Changes to a minibinder against an Anaerolineales replication protein

Target, a replication protein from an Anaerolineales bacterium (possibly a single domain of it): MTRNDTSHNLSARQRRFVAAMLMAATIEEAATLAGIARVTAHRYLRDPAVKLALSDAFDEAMAQTTRQVVAAMTDALQTLKDVHGDGEKPVGVRVTAARAILEAGPRLREAIDIAERVTELERRLQEG

Starting binder, 89 residues: MLSLAELAEQLFKFFLIRNYLNPDRGPPPEFFAAFLAVILAAAGFSPEAVERVRELIERIDFPPVDDGRTDPAEALREFRRILEEDRRR

In silico complex, binder last:
């Protein structure tokens, strides 16, 4: 069974619940969003097919969010580089940008290193 | 486009629910705490707020859901409270 086939094996109600869980903060909220009783939501959480579909969905959501973090930090750093390199900016603004670059650069590298380790760990856990 | 703070919250929520559903799958809590610390510092949160988030993650008990030890909704509210309090400083 491929990752795409996991959600295909679920009922429409089960698929709505999986989607609701990605949006909700609690199981109760997810049940409300999916239009099911709380007891039904807890029964779904014990269902191996639903658990697998949820695990896959949350793994993908975490990977996507991680990519967005790196992209956001990269964009912010580029803005600082543009200000620092702009000779038409006041020197005080350029110095502030230079100091921010020196602080942000190591943080971005650390975030990239961590994100790569998270991705590799998740890949190995799924290769079973 | 989400801010770094909003992305950190999404990661925290996904981590909570993911570990709630399957405590043995996903990154170790200490590794995840290190990742969030980098993001929150980059978002401009104070070292105190970052440390409070680290402590929150370490307090989360990741037993199966039916054990009732950690309420994911309460953990998410506490995360939001830590960040909100830091912004008002």
């Amino acid at each position: 069974m491929t990752r795409n086939d996991t959600s295909h094996n679920l009922s429409a109600r089960q698929r709505r619940f999986v989607a609701a869980m990605l949006m909700a903060a609690t199981i109760e909220e997810a049940a409300t969003l999916a239009g099911i009783a709380r007891v039904t939501a807890h029964r779904y959480l014990r269902d191996p097919a639903v658990k697998l579909a949820l695990s896959d969905a949350f793994d993908e959501a975490m990977a996507q969010t991680t990519r967005q973090v790196v992209a956001a930090m990269t964009d912010a750093l580029q803005t600082l580089k543009d200000v620092h390199g702009d000779g038409e900016k006041p020197v005080g603004v350029r110095v502030t940008a230079a100091r921010a670059i020196l602080e942000a650069g190591p943080r971005l590298r650390e975030a990239i290193d961590i994100a790569e380790r998270v991705t590799e760990l998740e890949r190995r856990l799924q290769e079973g | 486009m989400l801010s770094l703070a909003e992305l950190a919250e999404q990661l925290f929520k996904f981590f909570l629910i993911r570990n709630y559903l399957n405590p043995d799958r996903g990154p170790p809590p200490e590794f995840f705490a290190a990742f969030l610390a980098v993001i929150l510092a980059a978002a401009g949160f104070s070292p105190e707020a970052v440390e409070r988030v680290r402590e929150l993650i370490e307090r989360i008990d990741f037993p199966p859901v039916d054990d009732g030890r950690t309420d994911p909704a309460e953990a998410l509210r506490e995360f939001r409270r830590i960040l909100e309090e830091d912004r008002r400083r």

The site was mostly helical. In the starting model, binder helix 1 lay along the target's F58, A61, M62, T65 and V69, while binder helix 2 met the target stretch from R107 to V118. The loop between these helices lay near the target's D56, D59 and L121. All structures here were computed, and every effect on binding reflects how a structure prediction model rated the interface, with nothing measured. Each step altered the binder and was compared with the baseline, the best design up to that point.

Step 1. L7F with F31G gave a large predicted loss, and the baseline stayed. L7, in binder helix 1, had rested against the target's T65, Q68 and V69, and F31, in helix 2, had covered the target's I114, R117 and V118. The variant could not be placed reliably, so its contacts were unknown. A ring at 7 may have crowded the interface, and glycine at 31 both removed a hydrophobic side chain and probably loosened the helix.

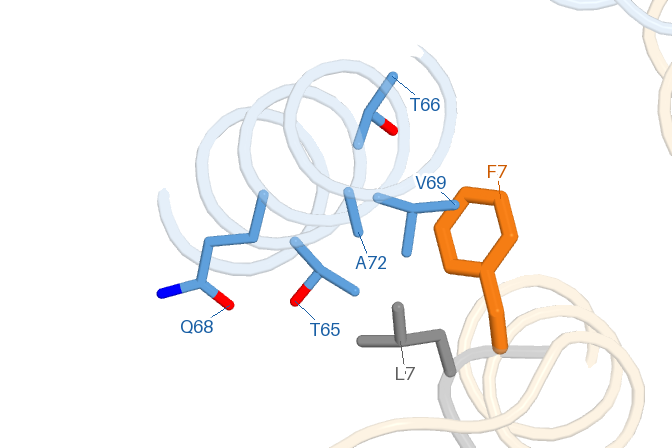
L7F beside target T65, Q68 and V69, with the old side chain in gray, the new one in orange and target residues in blue. In every panel, a dashed line is a polar contact in that particular model; only those that persist from model to model count as bonds in the text.

Step 2. F31Y with F35K was far inferior by the score. F35, a turn along helix 2 from F31, had sat among the target's T66, A111, I114 and A115. Again the model found no dependable binding arrangement. Putting a charge on this largely nonpolar surface seemed the likelier cause, but the hydroxyl added at 31 could not be cleared of blame.

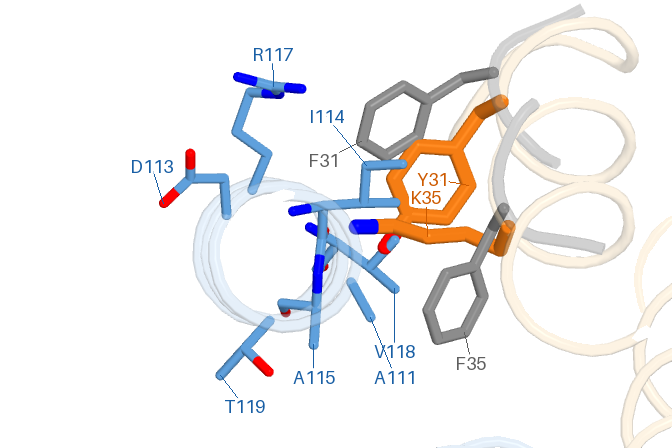
F35K and F31Y, laid onto the earlier design's pose, near target A111, I114, A115, R117 and V118.

Step 3. L4F, F14I and R25M together were predicted to diminish binding. In binder helix 1, F4 extended the leucine's contact with target M73 to A72 and A76, and I14 kept the phenylalanine's target partners, F58, A61 and M62. In the loop, R25 had touched target S55 and formed salt bridges with D56 and D59, whereas M25 only grazed S55 and D59. Smaller shifts included binder L7 leaving target T65. Poorer coverage at 14 or the lost charge pairs may have outweighed the wider reach at 4.

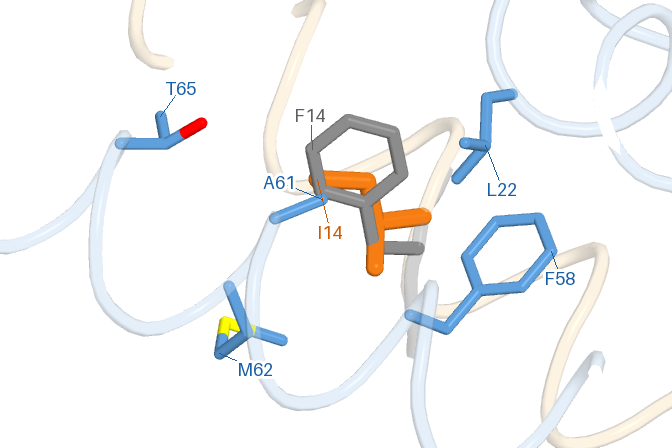
F14I against target F58, A61 and M62, with L22 and T65 nearby.

Step 4. K13R was predicted to boost binding and became the baseline. In binder helix 1, K13 had hydrogen-bonded to the backbone of target L22. R13 bonded to the backbone of target M21, L22 and A24 and leaned against A25, while binder Q10 gained a hydrogen bond to target T65. The gain belonged to this lone change. Arginine's broad guanidinium group probably suited the backbone carbonyls exposed where the target helix ended.

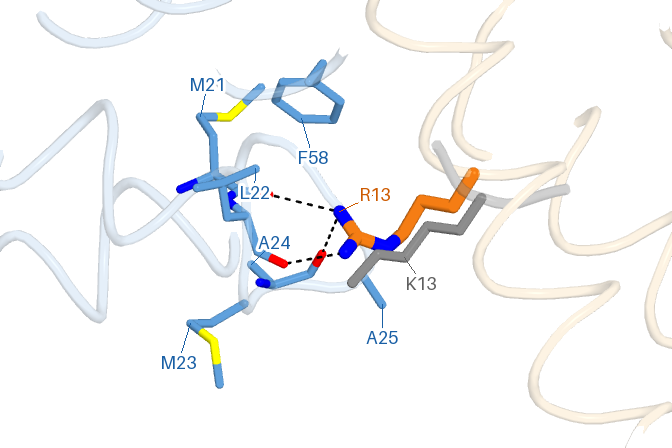
K13R beside target M21, L22, M23, A24 and A25.

Step 5. F14M with R25K was predicted to destabilize the complex severely. Binder M14 still met the target's F58, A61 and M62, but K25 kept none of the arginine's contacts despite having the same charge. Binder R13 also lost its bond to target A24. As in step 3, positions 14 and 25 changed together and could not be judged separately. A flexible methionine may have filled the space at 14 less well than a flat ring.

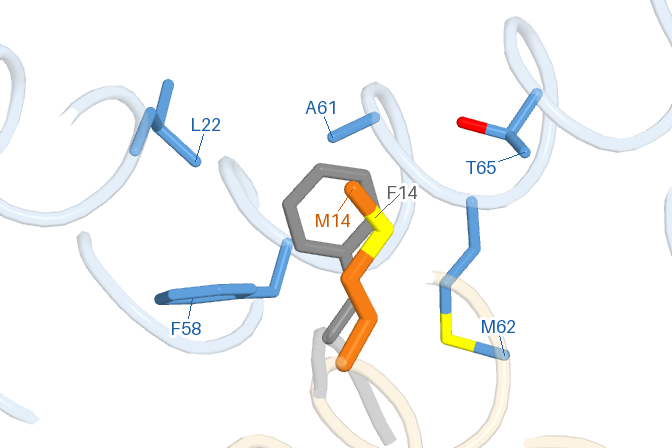
F14M facing target F58, A61 and M62.

Step 6. F31L with V65L was superior by the score, and both were carried forward. In the model of the baseline, binder F31 had shifted to target L121. L31 lay against the target's I114, R117 and V118, the patch this position had occupied at the start. In a later binder loop, V65 had made no lasting contact, while the longer L65 reached target I27 and L45. Nearby, binder D66 met target R46 and binder A73 met target T26, though binder Q10 let go of target T65. Better fit at 31, the new hydrophobic contact at 65, or both could have been responsible.

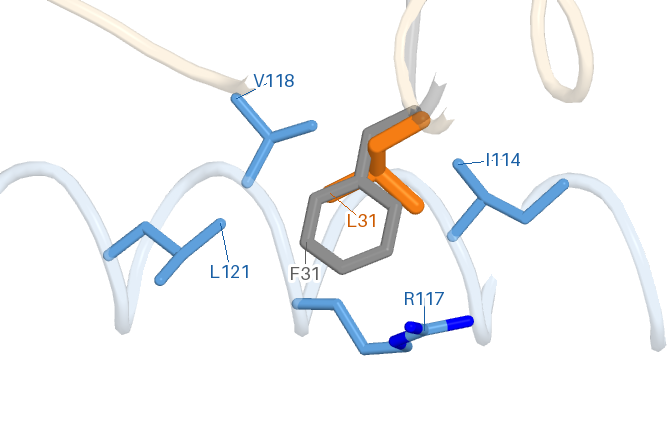
F31L with target I114, R117, V118 and L121.

Step 7. L7N, Q10S and L21M, all in helix 1, brought a predicted loss. Binder N7 stayed near target T65 and V69 but no longer met Q68. S10, like the glutamine before it, only brushed target T65, and the new methionine kept the leucine's contact with target L54. The polar amide at 7 was the most plausible cause, since it covered this surface with less hydrocarbon.

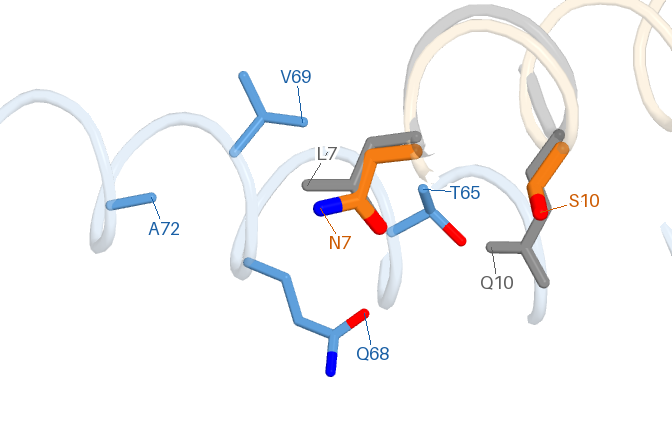
L7N and Q10S near target T65, Q68, V69 and A72.

Step 8. The variant with L11K, L31V and G68N was inferior by the score. Binder L11, in helix 1, had leaned on target T65. K11 kept that contact and added hydrogen bonds to target T66 and the backbone of M62. The shorter V31 fell away from the target's I114, R117 and V118, and binder loop position 68 remained at the fringe of target H42. The new bonds evidently did not compensate, perhaps because the patch at 31 was uncovered and a lysine is costly to bury.

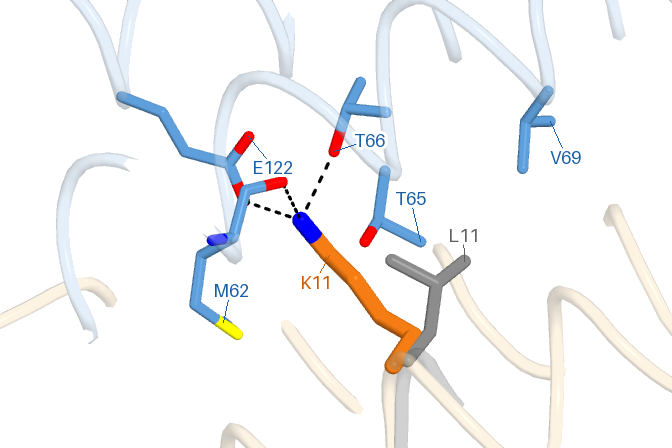
L11K among target M62, T65, T66 and V69.

Step 9. A large predicted loss followed L4R, V38Q and D71Q. Binder R4 gave up the leucine's contact with target M73 and only skimmed A72 and A76. In helix 2, Q38 retained the valine's contacts with target R107 and E110 but lost A111. Binder loop position 71 did not engage the target in either form, and contacts around target A24 to T26 also dropped out. Making two hydrophobic interface positions polar probably accounted for much of the decline.

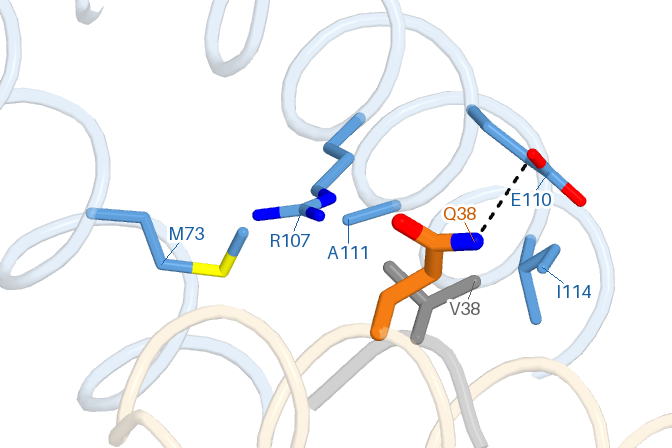
V38Q near target R107, E110 and A111.

Step 10. F35Y alone was predicted to diminish binding. Binder Y35 kept the phenylalanine's contacts with target T66, A111 and I114, added A115, and hydrogen-bonded to T66. The contacts therefore looked richer and did not explain the result. The hydroxyl may have crowded the pocket, or lost more on leaving water than its new bond returned.

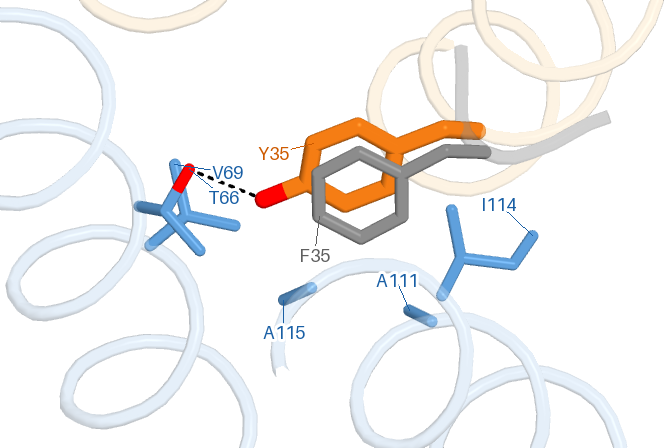
F35Y among target T66, V69, A111, I114 and A115.

Step 11. F15H with A41V left the score essentially level, so the baseline was retained. In helix 1, H15 had only a marginal contact with target M62, which F15 had touched more fully. In helix 2, V41 lay more closely against target R107 than the alanine had. Binder L11 picked up target M62, while binder L65 lost target I27. Either both changed positions were tolerant, or small effects cancelled.

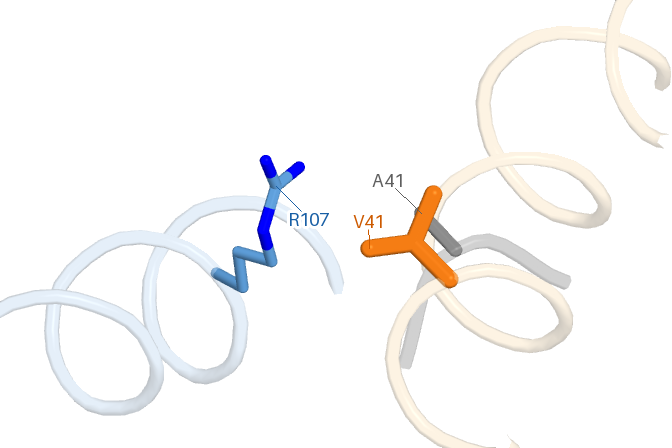
A41V beside target R107.

Step 12. R13L with D66E was predicted to destabilize the complex. Binder L13 touched target A25, but its side chain could not replace the arginine's hydrogen bonds to the backbone of L22 and A24. Binder E66 largely withdrew from target R46, and neighbouring contacts with target A25, T26 and I27 disappeared. Read alongside step 4, this suggested that position 13 needed a hydrogen-bond donor, although D66E may have contributed.

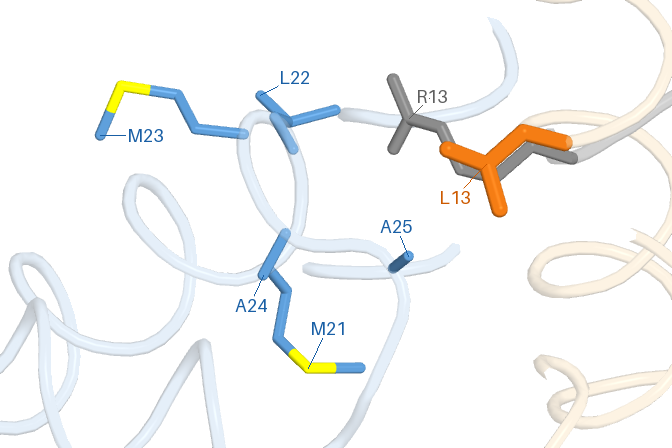
R13L beside the target segment from M21 to A25.

Step 13. F15A with D24Q produced no clear predicted gain or loss and was not kept. Binder A15 still touched target M62, and binder L11 moved in on it as F32 moved off. Binder loop position 24 stayed clear of the target, while binder R25 lost its salt bridge to target D56. Together with step 11, this implied that the ring at 15 was dispensable.

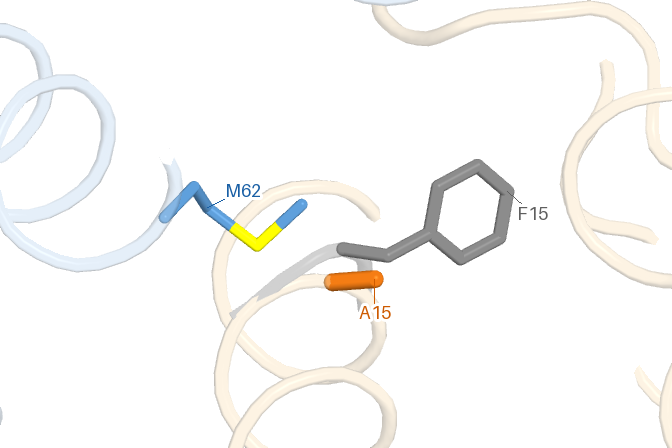
F15A next to target M62.

Step 14. R13K, I17F and A73V together were about equal to the baseline by the score and were set aside. This time binder K13 bonded to the backbone of target M21, L22 and A24. In helix 1, F17 kept the isoleucine's contact with target F58 but lost M21, and in helix 4, V73 stayed against target T26. Lysine could apparently serve as the donor in this setting, or else the other changes offset the loss of arginine.

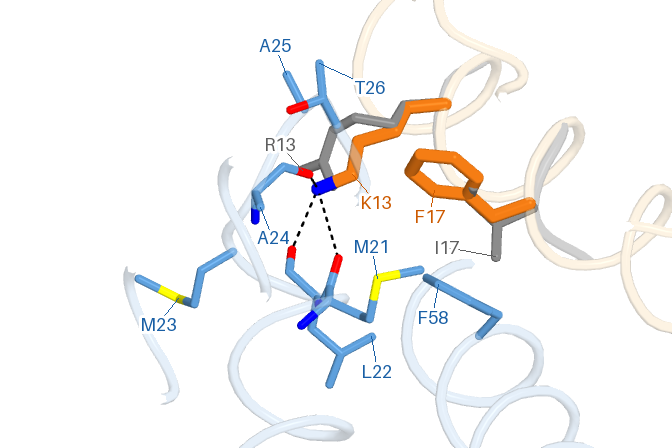
R13K and I17F near target M21, L22, A24 and F58.

Step 15. R25G, P27I and A42S gave a predicted gain, and all three entered the baseline. Binder G25 gave up the salt bridges to target D56 and D59 and merely brushed L125. In the same binder loop, I27 spanned target M62 and V118, where the proline had reached only V118, and P28 settled against target L121. At the end of helix 2, position 42 remained peripheral to target M73 and R107. Glycine and the removal of a proline may have let the loop rearrange and seat the isoleucine. The salt bridges at 25 were thus not essential here, which made position 14 a stronger suspect in steps 3 and 5.

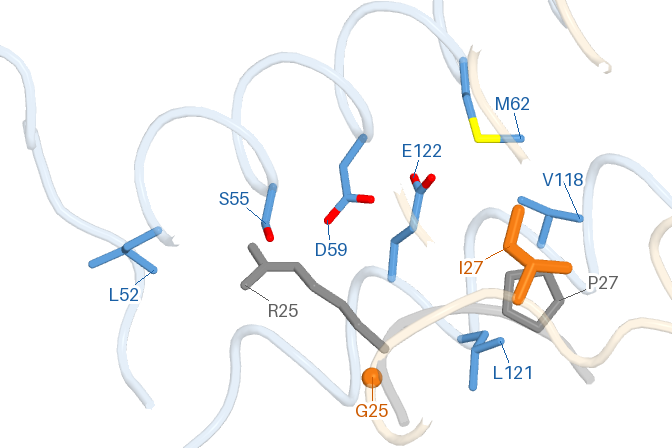
R25G and P27I with target S55, D59, M62, V118 and L121.

Step 16. L11A, F14L and L31E were together predicted to diminish binding. Binder A11 kept target M62 but lost T65, and L14 retained the ring's target partners, F58, A61 and M62. Binder E31 formed a salt bridge with target R117 but abandoned I114 and V118, and binder A41 lost its backbone hydrogen bond to target R107. The new charge pair seemingly could not repay the loss of hydrophobic bulk across the three positions.

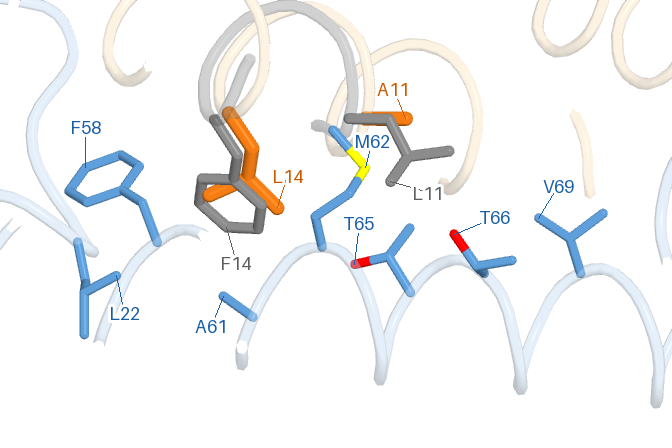
F14L and L11A facing target F58, A61, M62 and T65.

The best design was the baseline from step 15, carrying K13R, R25G, P27I, F31L, A42S and V65L. It was far superior to the start by the score, and its interface was predicted with confidence.

Final binder: MLSLAELAEQLFRFFLIRNYLNPDGGIPPELFAAFLAVILASAGFSPEAVERVRELIERIDFPPLDDGRTDPAEALREFRRILEEDRRR

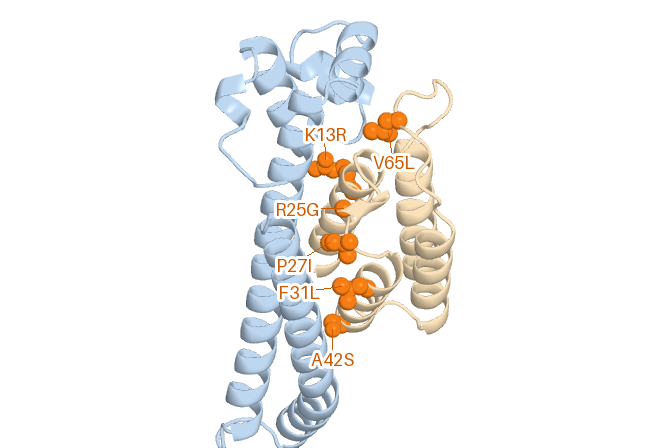
The whole final complex, with the target in pale blue, the binder in pale orange and the side chains that differ from the start as orange spheres.

For this target, the predictions favored a continuous hydrophobic face. On binder helix 1, that meant leucines at 4, 7 and 11 along the target's M62 to M73, and F14 over the target's F58, A61 and M62. On helix 2, it meant L31 against target I114 and V118, F35 between target T66 and I114, and V38 against target A111. In the binder loops, I27 reaching target M62 and V118 and L65 reaching target L45 each arrived in a predicted gain. At the edge, the predictions favored a long hydrogen-bond donor at binder position 13, preferably arginine, for the target backbone around L22 and A24. Binder R18 kept a salt bridge to target D59 but was never varied, and position 15 appeared permissive.

The predictions disfavored polar or charged groups within the hydrophobic face, even when they made new hydrogen bonds or salt bridges. They also went against replacing the ring at 14 or shrinking 31 below leucine. Only K13R and F35Y were tested alone, so the other preferences were inferred from combined changes.